# Shaping a nanobody against an isopropylmalate dehydratase subunit

The target is the small subunit of 3-isopropylmalate dehydratase, an enzyme of leucine biosynthesis, from Pseudomonadota. The site is a patch of helices and loops that mixes aromatic, polar and charged side chains.

The target sequence, which may be a single domain: MEKFSLLSGLVAPLDRANVDTDQIIPKEHLKSIQRTGFASALFAAWRHDPQFVLNQPRYRGATILLARKNFGCGSSREHAPWALMDYGFRSVIAPSFADIFFNNSFKNGFLPVVLTEAEVDRLFHQCNAFPGFRLVIDLERQSVASADGTLSMHFEIDPFRKYCLLNGLDEIGLTLRHADKIRAFEARRKAQYPWYF

The starting binder, a nanobody: QWQLVESGGGLVQAGGSLRLSCTASGFISSFEYIGWYRQTAGNEREWVAFILRSGITIYADSVKGRFTISRDNAKNTVYLQMNSLKPEDTAVYYCAAQEENSRGPSWGQGTPVTVSS

Backbone model:
Amino acid sequence: MEKFSLLSGLVAPLDRANVDTDQIIPKEHLKSIQRTGFASALFAAWRHDPQFVLNQPRYRGATILLARKNFGCGSSREHAPWALMDYGFRSVIAPSFADIFFNNSFKNGFLPVVLTEAEVDRLFHQCNAFPGFRLVIDLERQSVASADGTLSMHFEIDPFRKYCLLNGLDEIGLTLRHADKIRAFEARRKAQYPWYF
Amino acid sequence: QWQLVESGGGLVQAGGSLRLSCTASGFISSFEYIGWYRQTAGNEREWVAFILRSGITIYADSVKGRFTISRDNAKNTVYLQMNSLKPEDTAVYYCAAQEENSRGPSWGQGTPVTVSS
């Protein structure tokens, strides 16, 4: 799992509440992932609309997604963080997240950032007013700041999840950190995923 | 709703030992990880030790070699054996467990540990 410490990135504003897991990665595209990867499935139904945010050239290469409340709701779908990451996103900012998406994000090294409704609304206004709006997310300091220095916001994160993200630790990485006692252990997991953060 | 109950805290002299226990109301094998945080007055909680569903253990640098975490799945209990205690280990110790489908960990009420010099 890659370390996450500092992300300076272009923001893509998805001005919608209650974005559910079927909208993030539609079930029908899961069957084709072996051939096309997760990135092509991301928001696949909405990407048919030429005006959808990810189809606009000004948001090409965005690494930070900005959304409204309850992002990742609906049925549990472990593939949702995978699709976001494979497309190039490393973080999503929202006022709230569904619990399953929130937990699965940390397991995959994807950073869900909770800011207040007022703070998120302010960020949407910045995105709309300034082409190429960028944010700097500093995990060590737990801050989100605009590149021009006019905005600075604080976010909370569980200390153990912060430690794992900063050090790029999943279950395999945690095993290697106990290398002085390596290999006492057999139970390899099948489905890979990165343990549990 | 899951509940976590800590016990075993108390007063101990520096260099002494304590064993903390955390009993869960449900099967601890269903948690992704379970273990311990601690908090001193006026400070943020810091993580101490965790045991993963797989049985892998992880420790904060400040406690490595002195503390040992273990579990007994049949009793739904996690233990923290704390040896060579230092005054810096004085804190309220919280059991915490992360459920797979939950936003963040479930917490116990905390058990205070005081290490006198």

Residues are numbered sequentially along each chain, not by an antibody scheme. The nanobody meets the target with its binding loops, CDR1, CDR2 and CDR3, and part of its framework. Each step alters the working design, meaning the best one so far. All structures and binding effects here are computed estimates, and only experiments could confirm them.

## 1. What do E32Y, Y33W, I58T and P105Y do together?

The binder's Glu32 forms a salt bridge with target Lys107 and a hydrogen bond with Asn103. Its Tyr33 and Ile58 rest on target Phe160, with Ile58 also reaching Leu174, while its Pro105 grazes target Asp158.

The combination ranks far worse and yields no reliable pose. Losing the charge pair or disturbing the fit around Phe160 could be responsible, but no single substitution can be blamed.

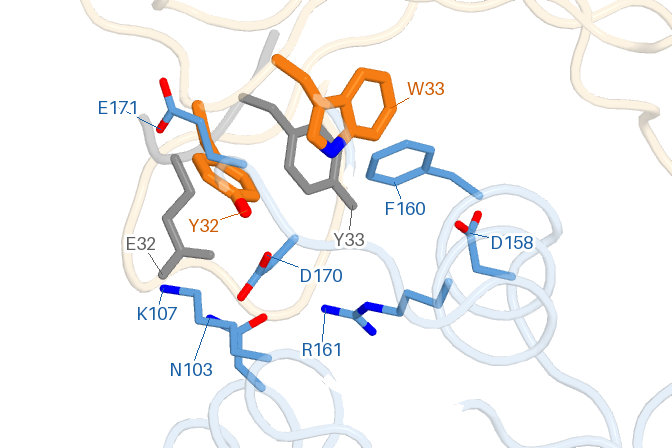
E32Y and Y33W, with old side chains in gray, new ones in orange and target residues, including Lys107 and Phe160, in blue. The close-ups each come from a single predicted structure, whose polar contacts are dashed; the text goes by what most predictions agree on, which may be fewer bonds.

## 2. How does E100D fare in CDR3?

Binder Glu100 pairs with target Lys107, hydrogen-bonds to Asn103 through its backbone and lies near the like-charged Glu78.

Predicted binding is much weaker, and the nanobody cannot be placed with confidence. Aspartate keeps the charge but is one carbon shorter, so reach or loop shape may matter here.

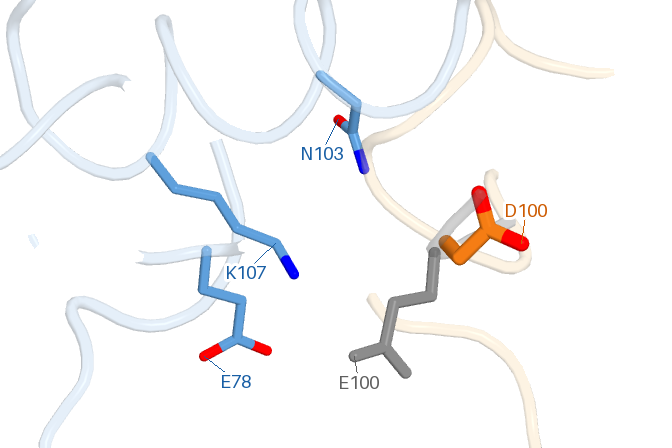
E100D laid onto the earlier pose, near target Glu78, Asn103 and Lys107.

## 3. What does S54D do in CDR2?

The binder's Ser54 makes a hydrogen bond to target Glu171.

The substitution is predicted to be harmful, with no dependable pose. In this design, it plausibly trades a hydrogen bond for repulsion between neighboring acids.

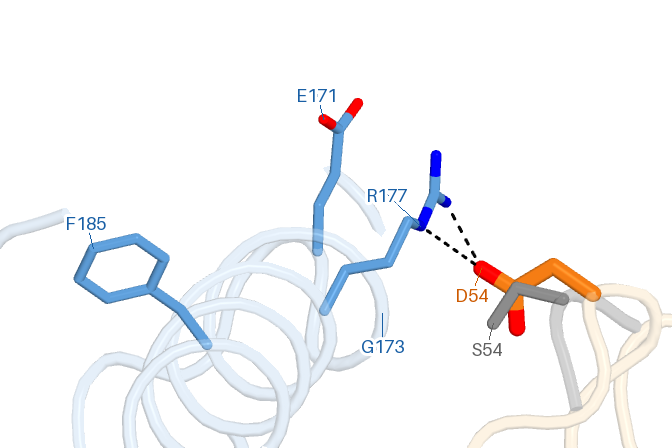
S54D with target Glu171, Gly173, Arg177 and Phe185.

## 4. What happens with E32Q?

This CDR1 substitution turns an acid into an amide of similar size, where binder Glu32 engages target Lys107 and Asn103.

The variant ranks worse, and its placement is uncertain. Glutamine can hydrogen-bond but cannot form a salt bridge, which suggests that the charge contributes.

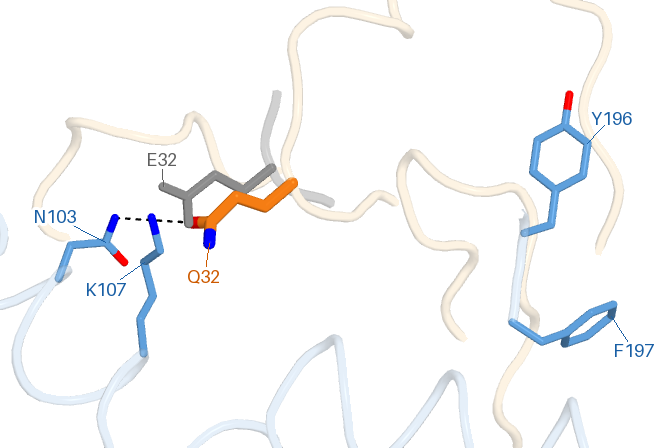
E32Q with target Asn103, Lys107, Tyr196 and Phe197.

## 5. How does Q98R affect the interface?

In CDR3, binder Gln98 hydrogen-bonds to target Arg161.

Arginine is predicted to weaken binding greatly. No convincing pose emerges, but a long, positive side chain beside Arg161 could cause both crowding and repulsion. The starting sequence remains the working design.

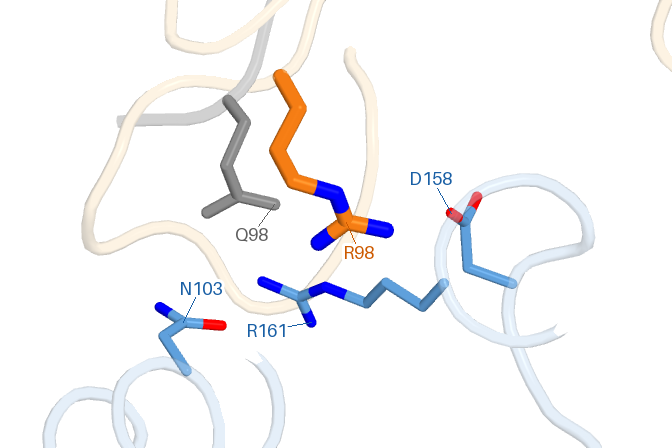
Q98R with target Asn103, Asp158 and Arg161.

## 6. What comes of combining I56S, N101T, S102T and R103Q?

Binder Ile56 leans on target Glu171, and binder Asn101 on target Ile100. The binder's Ser102 skims target Asp99, Asn103 and Arg161. Its Arg103 lies against target Asp99 and Phe102, with a backbone hydrogen bond to Arg161.

This set ranks better and becomes the working design. The new Gln103 keeps the arginine's contacts and adds hydrogen bonds to target Asp99 and the backbone of Phe97. Binder Thr101 still meets Ile100, Thr102 stays marginal, and Ser56 has no lasting contact.

Elsewhere, binder Gln98 loses its hydrogen bond, while binder Glu100 loses both its salt bridge and its closeness to target Glu78. The bonds from Gln103 are an attractive explanation for the gain, though no variant isolates them.

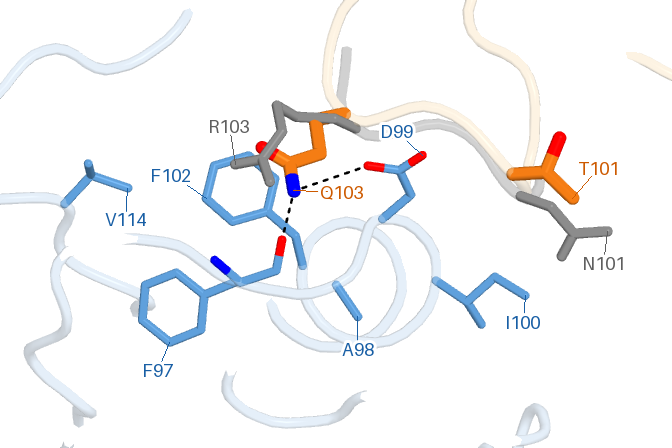
R103Q and N101T with target residues including Phe97, Asp99, Ile100 and Phe102.

## 7. What is the effect of L52K?

The binder's Leu52, in CDR2, now sits against target Phe160 and Glu171.

Lysine is predicted to be strongly deleterious, leaving no trustworthy pose. Despite the acid nearby, this spot probably suits a branched, nonpolar side chain that can cover an aromatic ring without burying a charge.

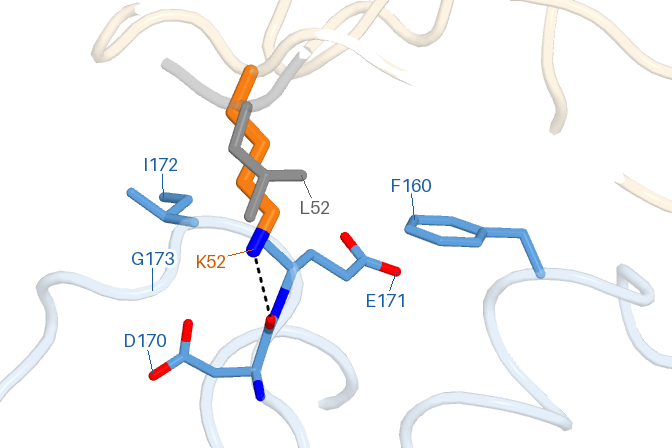
L52K with target Phe160 and the stretch from Asp170 to Gly173.

## 8. What does Q98L change?

At this stage, binder Gln98 only brushes target Asn103 and Arg161.

With leucine, the design ranks far worse and has no clear placement. Such faint contacts do not explain so large an effect, although glutamine may suit the polar surroundings or support the shape of CDR3.

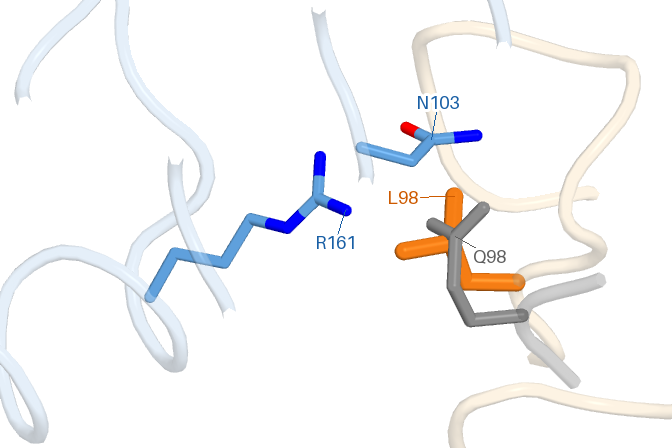
Q98L with target Asn103 and Arg161.

## 9. How does E32H compare?

Binder Glu32 lies along target Lys107 and forms a salt bridge with it.

Predicted binding is weaker. His32 still touches Lys107 and also reaches target Ile172, but the salt bridge is gone. Binder Tyr33 and Gln98 gain packing against target Glu171 and Arg161, respectively, while binder Tyr37 loses its packing against Asp158. As with glutamine, the missing negative charge is the likely cost.

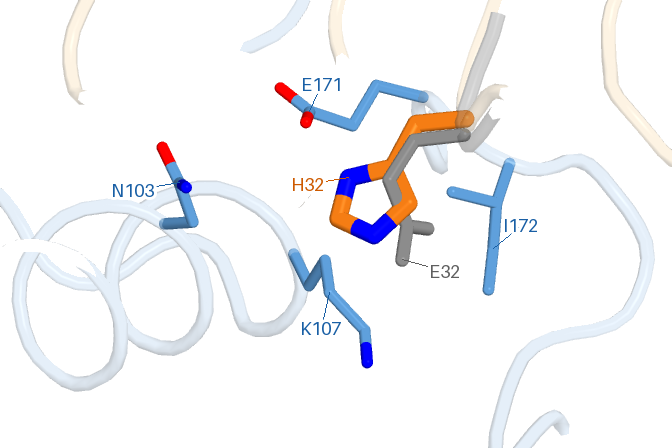
E32H with target Asn103, Lys107, Glu171 and Ile172.

## 10. What follows from T102Y?

The binder's Thr102 makes only glancing contact with target Asp99 and Asn103.

Tyrosine is predicted to be very harmful, and no pose is credible. Serine and threonine are both accommodated here, so the ring may simply be too large. Light contact need not mean spare room.

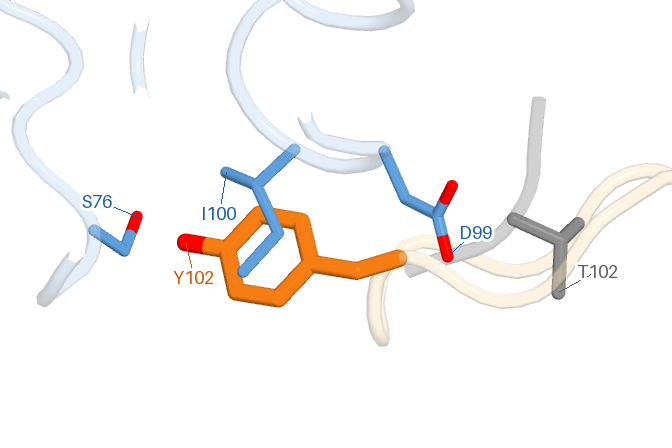
T102Y laid onto the earlier pose, near target Ser76, Asp99 and Ile100.

## 11. Does E99Q make a difference?

Binder Glu99 uses its backbone to hydrogen-bond with target Asn103.

The substitution is predicted to weaken binding. Gln99 keeps that bond, although binder Tyr37 loses its packing against target Asp158. The local contacts offer no explanation, so the acid may act indirectly, perhaps by steadying the loop.

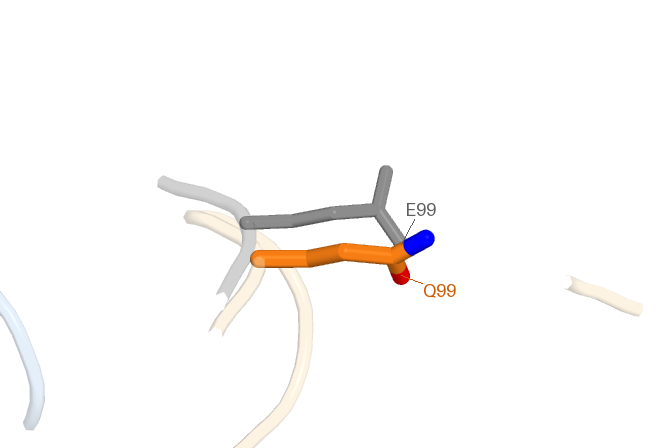
E99Q, with no target residue close enough to be drawn.

## 12. What does S54D do in the current working design?

Binder Ser54, which began with a hydrogen bond to target Glu171, now only grazes it.

This time the substitution is predicted to be beneficial, and it is carried forward. Asp54 lightly touches target Ile172, Gly173 and Leu174, and binder Gln98 gains packing against Arg161.

The same substitution ranks worse in step 3, so its effect depends on the changes from step 6. These may let the aspartate sit clear of Glu171, though its slight contacts leave the gain itself largely unexplained.

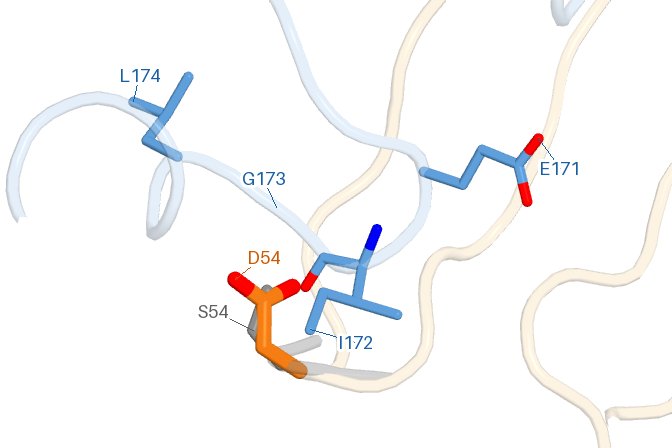
S54D with target Glu171, Ile172, Gly173 and Leu174.

## 13. What does E100D do in the current working design?

Binder Glu100 now holds target Asn103 through a backbone hydrogen bond, without its original salt bridge.

The variant ranks worse. The nanobody adopts a different pose, in which Asp100 has no persistent contact with the target. Aspartate loses out whether or not there is a salt bridge to break, hinting that glutamate also favors a suitable loop conformation.

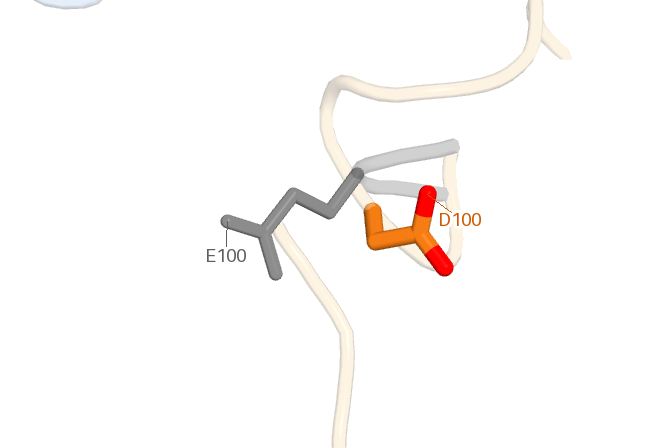
E100D, with the old binder laid onto the new pose and no target residue close enough to be drawn.

## 14. How does CDR2 respond to L52P?

The binder's Leu52 nestles against target Phe160, Glu171, Ile172 and Gly173.

Predicted binding is far weaker, with no reliable placement. Proline lacks leucine's reach and restricts the backbone, so it may both leave a gap and distort the loop. Together with the lysine result, this points to a need for well-fitted nonpolar bulk.

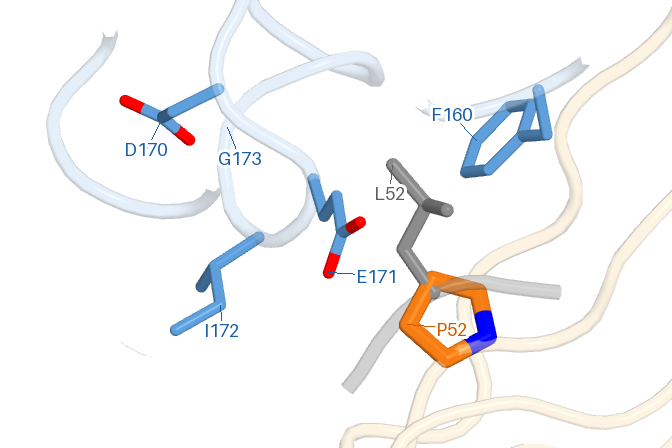
L52P with target Phe160 and the stretch from Asp170 to Gly173.

## 15. What is the joint effect of D54S, S56I, Q98L and E99S?

Binder Asp54 and Ser56, which revert to their starting residues, skim the target loop around Gly173. Binder Gln98 rests on target Arg161, and the backbone of binder Glu99 bonds to target Asn103.

The set is predicted to be highly deleterious, and its pose is unresolved. Q98L is a reasonable suspect, since it ranks far worse alone in step 8, but the other substitutions may contribute.

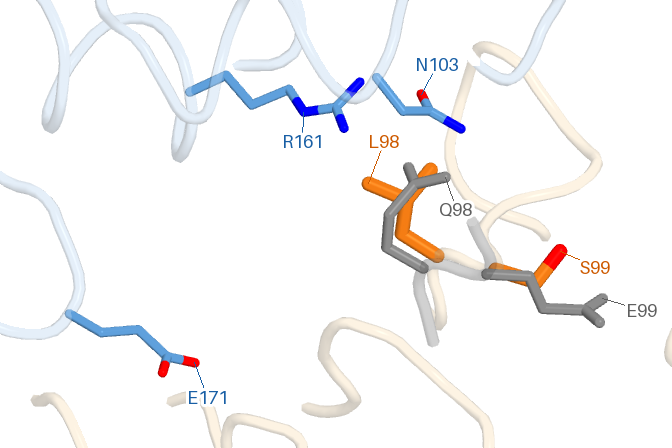
Q98L and E99S with target Asn103, Arg161 and Glu171.

## 16. What happens with F50M?

In CDR2, binder Phe50 lies against target Phe160.

Methionine is predicted to strengthen binding and joins the working design. Met50 meets the same partner, so the contacts alone do not explain the gain. Its flexible, nonpolar chain may fit more easily among the other side chains gathered around Phe160.

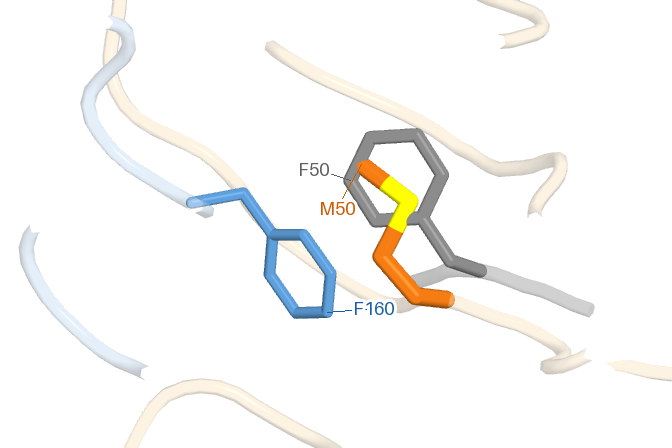
F50M with target Phe160.

## What does this target want from a binder?

The best design overall carries F50M, S54D, I56S, N101T, S102T and R103Q. It ranks far better than the start, and its interface is predicted with moderate confidence.

Its sequence is: QWQLVESGGGLVQAGGSLRLSCTASGFISSFEYIGWYRQTAGNEREWVAMILRDGSTIYADSVKGRFTISRDNAKNTVYLQMNSLKPEDTAVYYCAAQEETTQGPSWGQGTPVTVSS

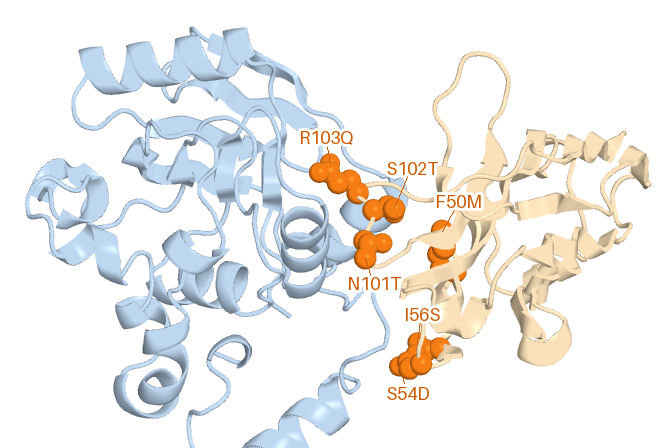
The final complex, with the target in pale blue, the binder in pale orange and side chains that differ from the start as orange spheres.

The predictions favor a nonpolar cover for target Phe160, supplied by binder Tyr33, Trp47, Met50, Leu52 and Ile58. Methionine is preferred to phenylalanine at position 50, and leucine is much preferred to lysine or proline at 52. Nearby, binder Tyr37 engages target Asp158 and Pro159, although neither it nor Trp47 is tested by substitution.

They also favor acids facing target Lys107. Binder Glu32 and Glu100 both form salt bridges with it in the final model, and every replacement tried at either position ranks lower.

In CDR3, the preference is for polar side chains of the present sizes. The backbones of binder Glu99, Glu100 and Thr102 hydrogen-bond to target Asn103, while binder Gln103 bonds to target Phe97, Asp99 and Arg161. The predictions argue against arginine or leucine at binder position 98, glutamine at 99 and tyrosine at 102, even where the existing side chain makes little direct contact.

Finally, aspartate at binder position 54 is favored only in context. It is predicted to be harmful where it replaces a hydrogen bond to target Glu171, and helpful where it can lie beside Gly173.